Researcher: A phenylalanine on one of the target's helices lies where the first and third helices of a 73-residue minibinder meet the site. The target is a HigA family antidote protein from an unclassified Janthinobacterium.

Target sequence: MSRQHNPPYPGEVIREFLGEMTIPDAATRLGVDHVTLQQVITGAVRISHDMALRLGDVFGTSSEIWSEMQLQFDLYQVGKIKHPKN

Starting binder: MEKYKKLVRRVERAFRKALKNGIFSDDEVDAAAEKIIDEVMKELGIESISYPIRALLKIQFEQLLKEVRKKKQ

Co-folded model of the target and the binder:
């Protein structure tokens, strides 16, 4: 199995945890504005430190894995720019 | 939201136990995480999880391993 593969898009992971819950309802649970949550899910906004804490609290994870996932995704995107593959 | 919360908690517990009982080289990390995830999934009756969730759980193992290595230098 290849060890190098695309890191997941952070919004995809969030959507998986939400399941059928709507974005407005999820935002309420997270204590954030629903537009902010929508922007994070679509990738328009990175997962902030505050959002990582909230995600960890609500989903029962550490906050660090959300921040690390975002970092790995950011680094992957930079790698694509430096080495474009048509 | 509760769908994966139980999985994440049980996997984290299993990861911590494995790290307490063993030493993992960088070459072993991915395979060890996959094995533990699969074992916990089986215990919970979960037949499959999506790639995004599996990737997040692997990141969790990496973070925990880093914590363990840092504590006892």
């Amino acid at each position: 199995m290849s060890r190098q593969h695309n890191p997941p898009y952070p919004g995809e992971v969030i959507r998986e945890f939400l399941g059928e819950m709507t974005i407005p309802d999820a935002a309420t649970r997270l204590g954030v504005d629903h537009v902010t949550l929508q922007q994070v899910i679509t990738g328009a906004v990175r997962i902030s430190h505050d959002m990582a804490l909230r995600l960890g609290d609500v989903f029962g994870t550490s906050s660090e894995i959300w921040s690390e996932m975002q970092l790995q995704f950011d680094l992957y995107q930079v790698g694509k720019i430096k080495h474009p593959k048509n | 939201m509760e769908k994966y919360k139980k999985l994440v908690r049980r996997v984290e517990r299993a990861f911590r136990k494995a790290l307490k009982n063993g030493i993992f080289s960088d070459d072993e990390v991915d395979a060890a995480a996959e094995k533990i995830i699969d074992e916990v999934m089986k215990e919970l009756g979960i037949e499959s999880i999506s790639y995004p969730i599996r990737a997040l759980l692997k990141i969790q193992f990496e973070q925990l391993l880093k914590e363990v290595r840092k504590k006892k230098q």

Modeller: That is the target's Phe17. All structures and binding changes here are computed, with none measured in a laboratory.

Researcher: Neither binder Glu2 nor Asp30 has a steady target contact. What is the predicted verdict on Glu2Arg + Asp30Tyr?

Modeller: Neutral. Arg2 hydrogen-bonds to the backbone of target Val58 but sits near the like charge of target Arg29, so the effects may cancel. Tyr30 stays off the target, and binder Lys5 loses target Phe59. We keep the starting design.

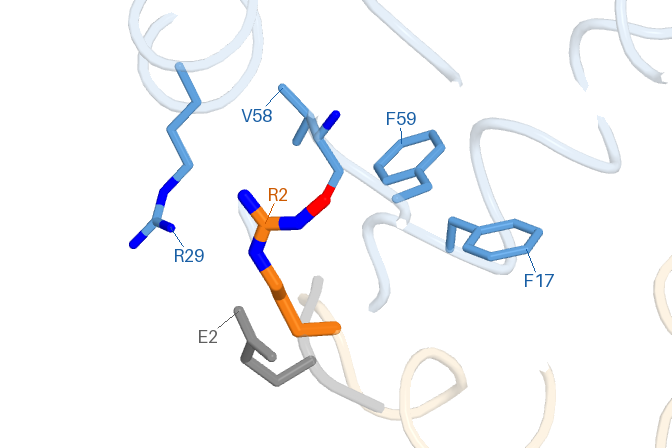
Glu2Arg near target Phe17, Arg29, Val58 and Phe59, with the old side chain gray, the new one orange and target residues blue. Only one of the repeated predictions is pictured each time, with dashes for its possible hydrogen bonds; the text counts only contacts that most of the models share.

Researcher: Binder Tyr51 hydrogen-bonds to the backbone of target Asn6 and rests on Pro8, while binder Ala31 makes no contact. How does Ala31Tyr + Tyr51Trp look?

Modeller: Unremarkable, with predicted binding unchanged, so we leave it. Trp51 trades those contacts for packing against target Arg3, perhaps an even exchange. Tyr31 touches no target residue.

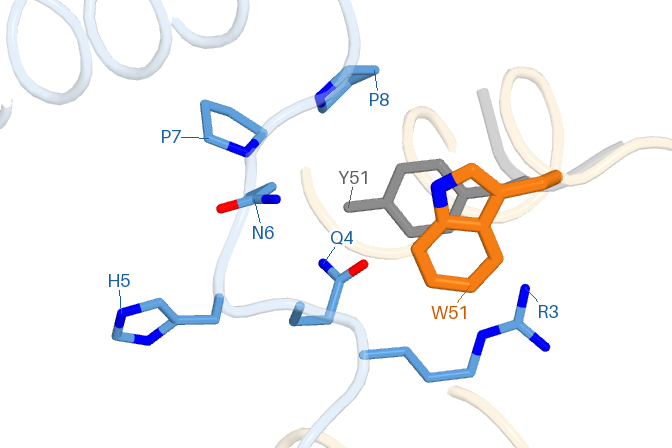
Tyr51Trp beside the target stretch from Arg3 to Pro8.

Researcher: Binder Val8 touches target Phe17 and Thr61, Gln60 touches target Ile65, and Glu62 hydrogen-bonds to target Gln72. Does Val8Ala + Gln60Lys + Glu62Leu help or harm?

Modeller: It harms predicted binding greatly, and no reliable bound arrangement emerges. Reduced packing, a charge beside hydrophobic Ile65 or a lost hydrogen bond could each contribute.

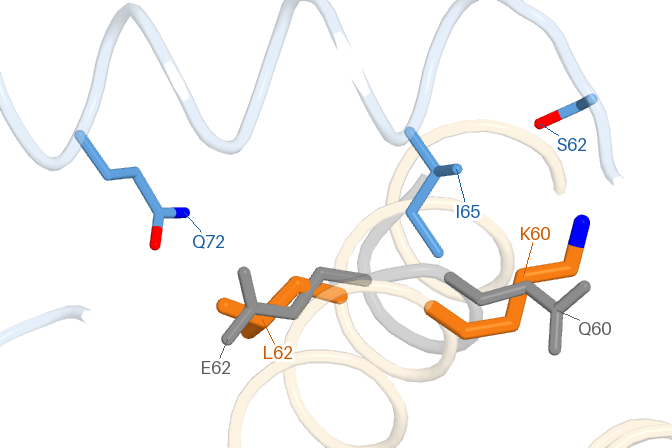
Gln60Lys + Glu62Leu with target Ser62, Ile65 and Gln72.

Researcher: Binder Tyr4 lies against target Glu16 and Phe17, Pro52 against target Glu12 and Val13, and Gln63 against target Glu68. Which way does Tyr4Leu + Pro52Gly + Gln63Leu move binding?

Modeller: Upward in the prediction, making this the working design. Leu4 keeps the same partners, Gly52 only grazes target Pro8 and Val13, and Leu63 covers target Glu64, Ile65 and Glu68. Leucine plausibly suits Ile65 and the carbon stems of those glutamates, though the three mutations share the credit.

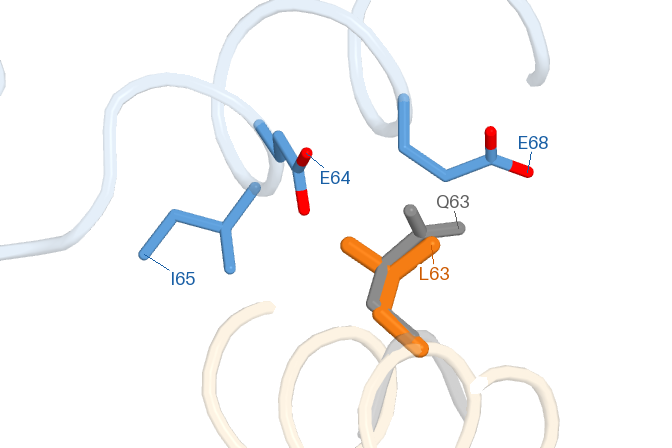
Gln63Leu with target Glu64, Ile65 and Glu68.

Researcher: Binder Val8 and Leu63 have the contacts just described, and Ile59 spans target Ile65, Glu68, Met69 and Gln72. Your verdict on Val8Ile + Ile59Met + Leu63Gln?

Modeller: Detrimental to predicted binding. Ile8 keeps valine's partners, but Met59 retains only Glu68 and Met69. Gln63 hydrogen-bonds to target Ser62 and packs only against Glu64. Both 59 and 63 let go of Ile65, which may explain the decline.

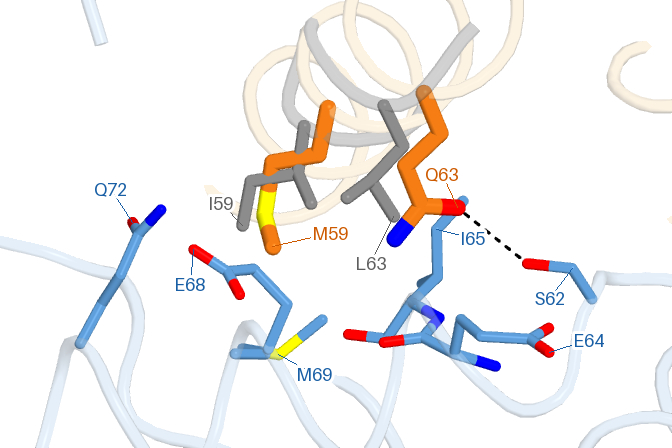
Ile59Met + Leu63Gln among target Ser62, Glu64, Ile65, Glu68, Met69 and Gln72.

Researcher: Binder Phe15 and Lys72 have no lasting contact with the target. How does Phe15Ser + Lys72Asn look?

Modeller: Promising: predicted binding improves, and both mutations join the working design. Neither new residue reaches the target, so the contacts don't explain the gain.

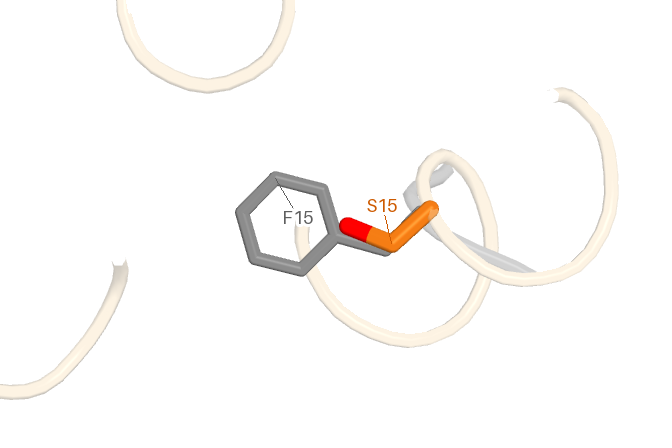
Phe15Ser, with no target residue near enough to draw.

Researcher: Binder Glu12 and Ile23 are also off the interface. Tell me plainly whether Glu12Lys + Ile23Asn helps or harms.

Modeller: Neither, really, in the prediction. Both replacements remain clear of the target, and the working design stands.

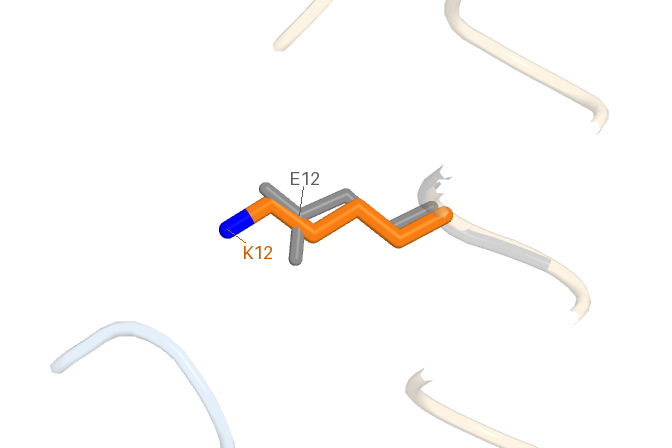
Glu12Lys, with no target residue in drawing range.

Researcher: Binder Leu56 nestles against target Phe17, Ile65, Trp66 and Met69, while Lys58 makes no contact. In which direction does Leu56Phe + Lys58Leu shift binding?

Modeller: No shift is predicted, so it isn't adopted. Phe56 keeps those partners and adds target Val13 and Thr61, while Leu58 adds none. This hydrophobic patch seems to accommodate a ring without rewarding the extra contact.

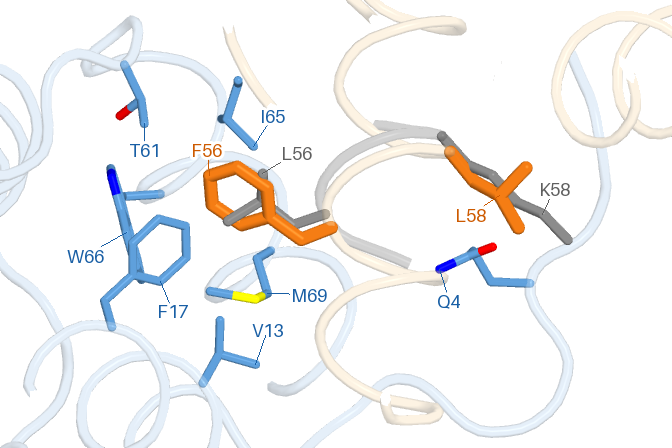
Leu56Phe + Lys58Leu with target Gln4, Val13, Phe17, Thr61, Ile65, Trp66 and Met69.

Researcher: Binder Val8 still touches target Phe17 and Thr61, and binder Leu64 is off the interface. Verdict on Val8Phe + Leu64Ile?

Modeller: Beneficial for predicted binding, and both are carried forward. Phe8 keeps valine's partners and reaches target Ile65, while binder Lys5 picks up target Gly60. Ile64 makes no contact, so the ring bridging Phe17 and Ile65 is the likelier cause.

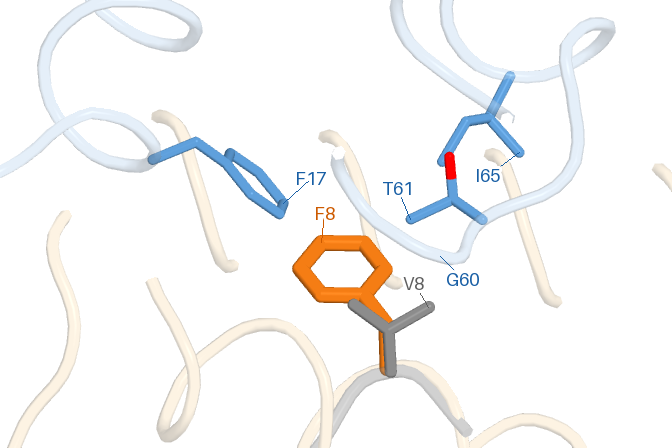
Val8Phe with target Phe17, Gly60, Thr61 and Ile65.

Researcher: Binder Ser50 hydrogen-bonds to target Glu16, and Leu56 occupies its hydrophobic patch. How does Ser50Tyr + Leu56Ile look?

Modeller: Poor; predicted binding deteriorates sharply. Tyr50 hydrogen-bonds to target Glu12 instead, packing against it and Glu16, and binder Leu4 loses Glu16. Ile56 gains target Val13 but gives up Phe17. Branching next to the backbone may fit poorly here, though Tyr50 could also be responsible.

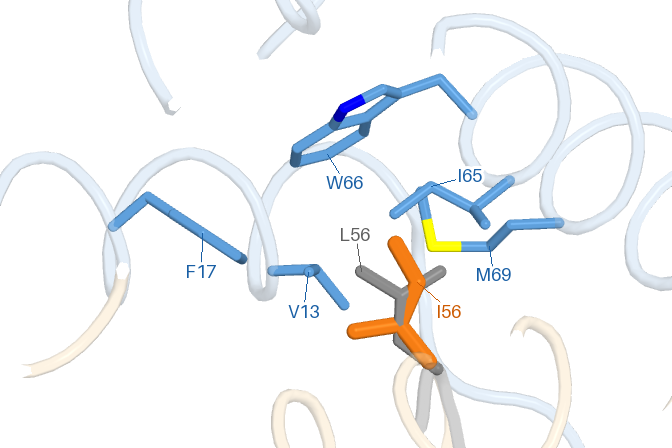
Leu56Ile with target Val13, Phe17, Ile65, Trp66 and Met69.

Researcher: Binder Ile53 contacts target Glu16 and Phe17, and Leu63 now contacts target Glu64 and Ile65. Does Ile53Tyr + Leu63Lys help or harm?

Modeller: It harms severely in the model, which finds no dependable placement for the binder. Tyrosine may crowd Phe17, or lysine may cover Ile65 poorly despite the nearby glutamates. The effects can't be separated.

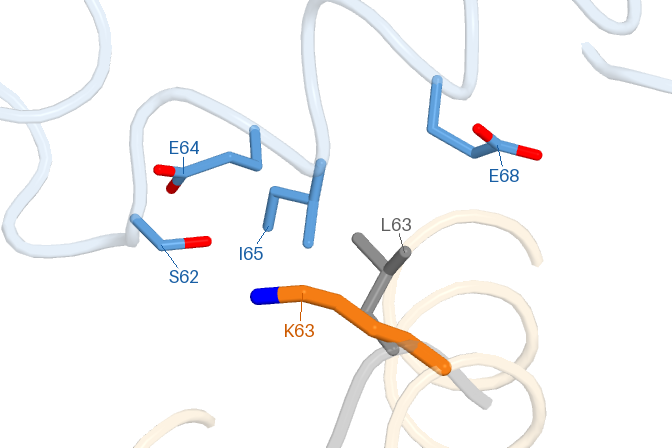
Leu63Lys near target Ser62, Glu64, Ile65 and Glu68.

Researcher: From those same Ile53 and Leu63 contacts, which way does Ile53Met + Leu63Phe take binding?

Modeller: Downward: predicted binding weakens. Met53 adds target Val13 and Phe63 adds target Glu68, but binder Tyr51 loses its packing against target Asn6, and binder Gln60 loses Ile65. The new shapes may disturb their neighbours' fit.

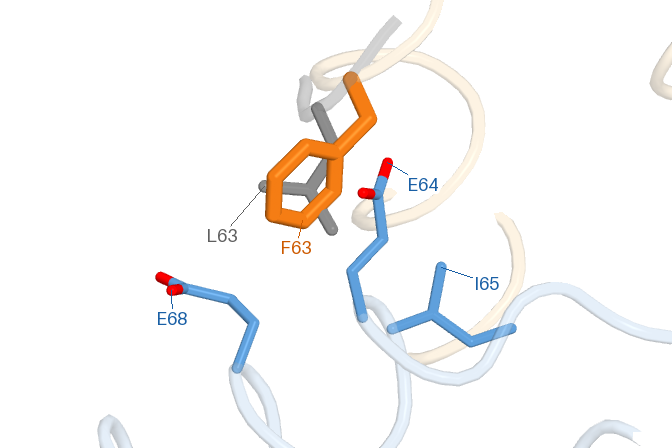
Leu63Phe with target Glu64, Ile65 and Glu68.

Researcher: Binder Leu56 and Leu63 both touch target Ile65, and Leu56 also meets Phe17, Trp66 and Met69. Verdict on Leu56Ile + Leu63Ala?

Modeller: Strongly detrimental, as modelled. Ile56 again swaps Phe17 for Val13, binder Leu4 again loses target Glu16, and Ala63 merely brushes target Glu64. The repeated pattern casts suspicion on Ile56, although alanine also withdraws from Ile65.

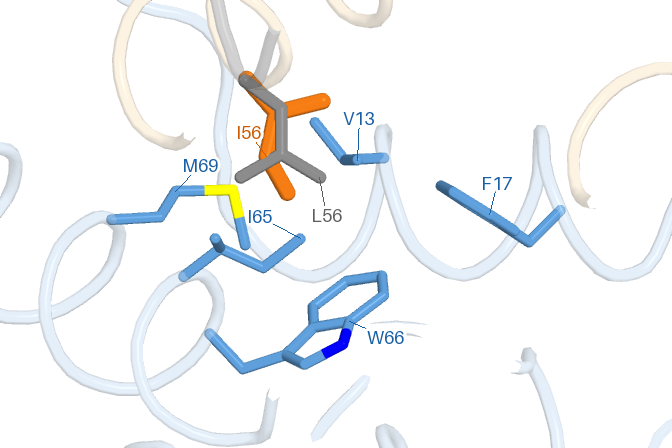
Leu56Ile amid target Val13, Phe17, Ile65, Trp66 and Met69.

Researcher: Binder Lys5 lies against target Phe59 and Gly60, Leu56 fills its patch, and Ile59 spans target Ile65, Glu68, Met69 and Gln72. How does Lys5Phe + Leu56Phe + Ile59Ser look?

Modeller: Very poor; predicted binding falls steeply. Phe5 contacts target Phe17 and Phe59, while binder Phe8 loses Phe17. Phe56 adds target Val13, and Ser59 hardly reaches Ile65. Since Phe56 was tolerated earlier, lost packing at 59 or competition between the rings at 5 and 8 seems the likelier trouble.

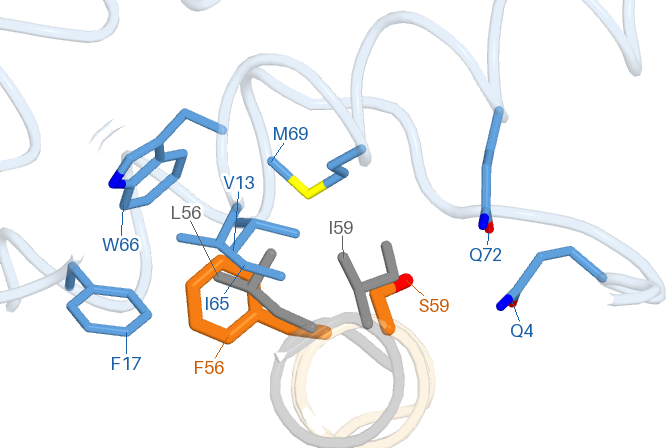
Leu56Phe + Ile59Ser with target Gln4, Val13, Phe17, Ile65, Trp66, Met69 and Gln72.

Researcher: Binder Leu4 touches target Glu16 and Phe17, and Arg9 has no steady contact. Plainly, does Leu4Tyr + Arg9Leu help or harm?

Modeller: It helps predicted binding and becomes the working design. Tyr4 touches only Phe17, and Leu9 stays off the target. Binder Met1 gains target Leu18 and Val58, while Lys5 loses Phe59, so the binder's tip may sit better. Opposite swaps at position 4 have each accompanied a gain, leaving neither residue clearly preferred.

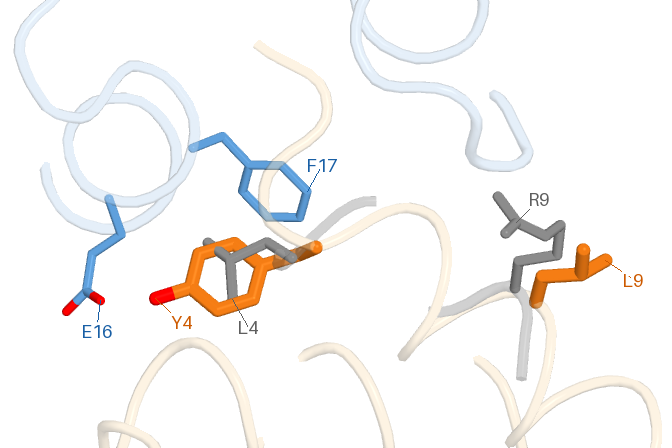
Leu4Tyr + Arg9Leu with target Glu16 and Phe17.

Researcher: Binder Phe8 and Leu56 both contact target Phe17 and Ile65, with Phe8 also on Thr61 and Leu56 on Trp66 and Met69. Which direction does binding take with Phe8Met + Leu56Arg?

Modeller: Steeply downward in the prediction, with no convincing complex. Burying arginine's charge among hydrophobic residues is probably costly, and losing the ring at 8 may add to that.

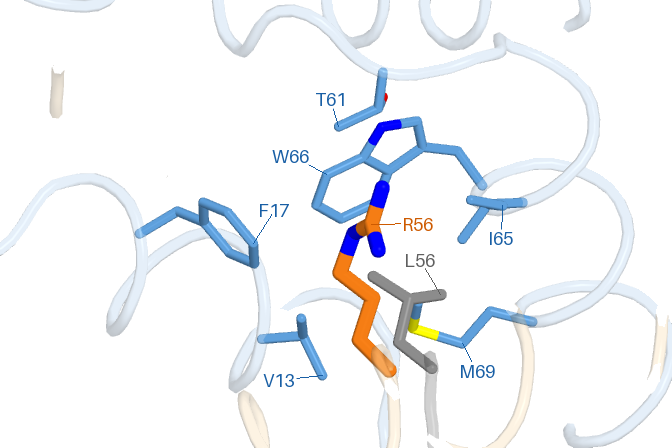
Leu56Arg with target Val13, Phe17, Thr61, Ile65, Trp66 and Met69.

Researcher: Binder Phe8 has those same partners, and Glu34 has none on the target. Verdict on Phe8Val + Glu34Asp?

Modeller: Heavily detrimental to predicted binding. Val8 keeps target Phe17 and Thr61 but falls short of Ile65. Binder Met1 loses target Leu18, though Lys5 and Leu56 regain Phe59 and Val13 respectively. Asp34 makes no contact, so this supports a role for the ring at 8 without isolating it.

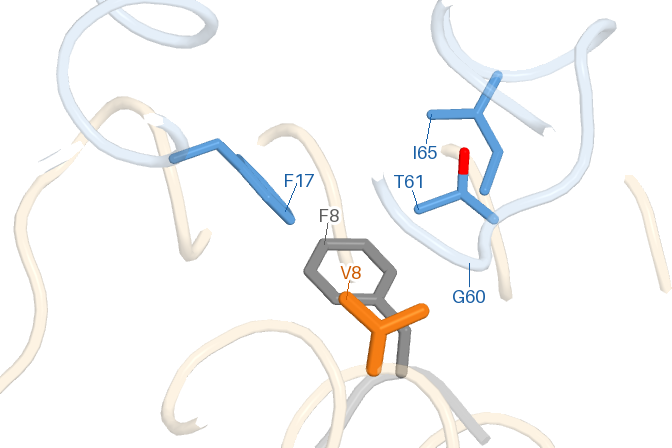
Phe8Val with target Phe17, Gly60, Thr61 and Ile65.

Researcher: Which design is best overall, and what does this target want?

Modeller: The best is the working design reached with Leu4Tyr + Arg9Leu. It has a confidently modelled interface and is predicted to bind far better than the start. With position 4 back to tyrosine, it carries Val8Phe + Arg9Leu + Phe15Ser + Pro52Gly + Gln63Leu + Leu64Ile + Lys72Asn.

Final binder: MEKYKKLFLRVERASRKALKNGIFSDDEVDAAAEKIIDEVMKELGIESISYGIRALLKIQFELILKEVRKKNQ

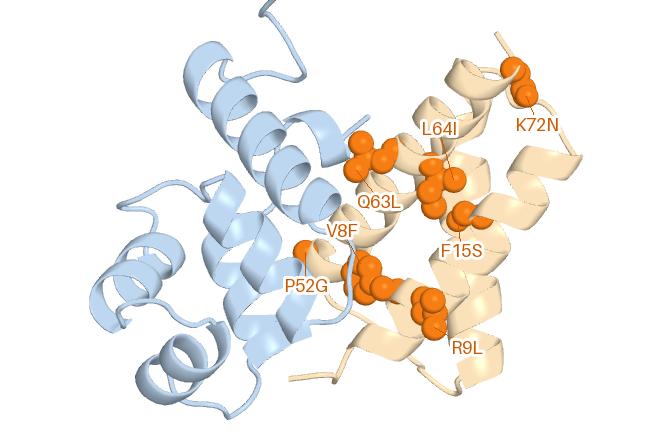
The final complex, with the target pale blue, the binder pale orange and side chains that differ from the start as orange spheres.

Modeller: The predictions favor closely fitted hydrophobic cover over the target's Phe17, Ile65, Trp66 and Met69. On the binder, that means an aromatic ring at 8 and leucine at 56, both bridging Phe17 and Ile65, with phenylalanine tolerated at 56. They also favor isoleucine at 53 and 59 and leucine at 63, though every mutation was assessed alongside others.

Around that core, binder Met1 covers target Leu18, Met21, Val58 and Phe59, and either tyrosine or leucine at 4 meets Phe17. Binder Ser50 and Tyr51 supply hydrogen bonds to target Glu16 and the Asn6 backbone, although tryptophan is tolerated at 51.

The predictions argue against shrinking binder positions 8, 59 or 63, placing a charge at 56 or 63, using isoleucine at 56, or adding bulk at 53 or 63. Extra contacts alone are a poor guide, especially when they come at the expense of packing against Phe17 or Ile65.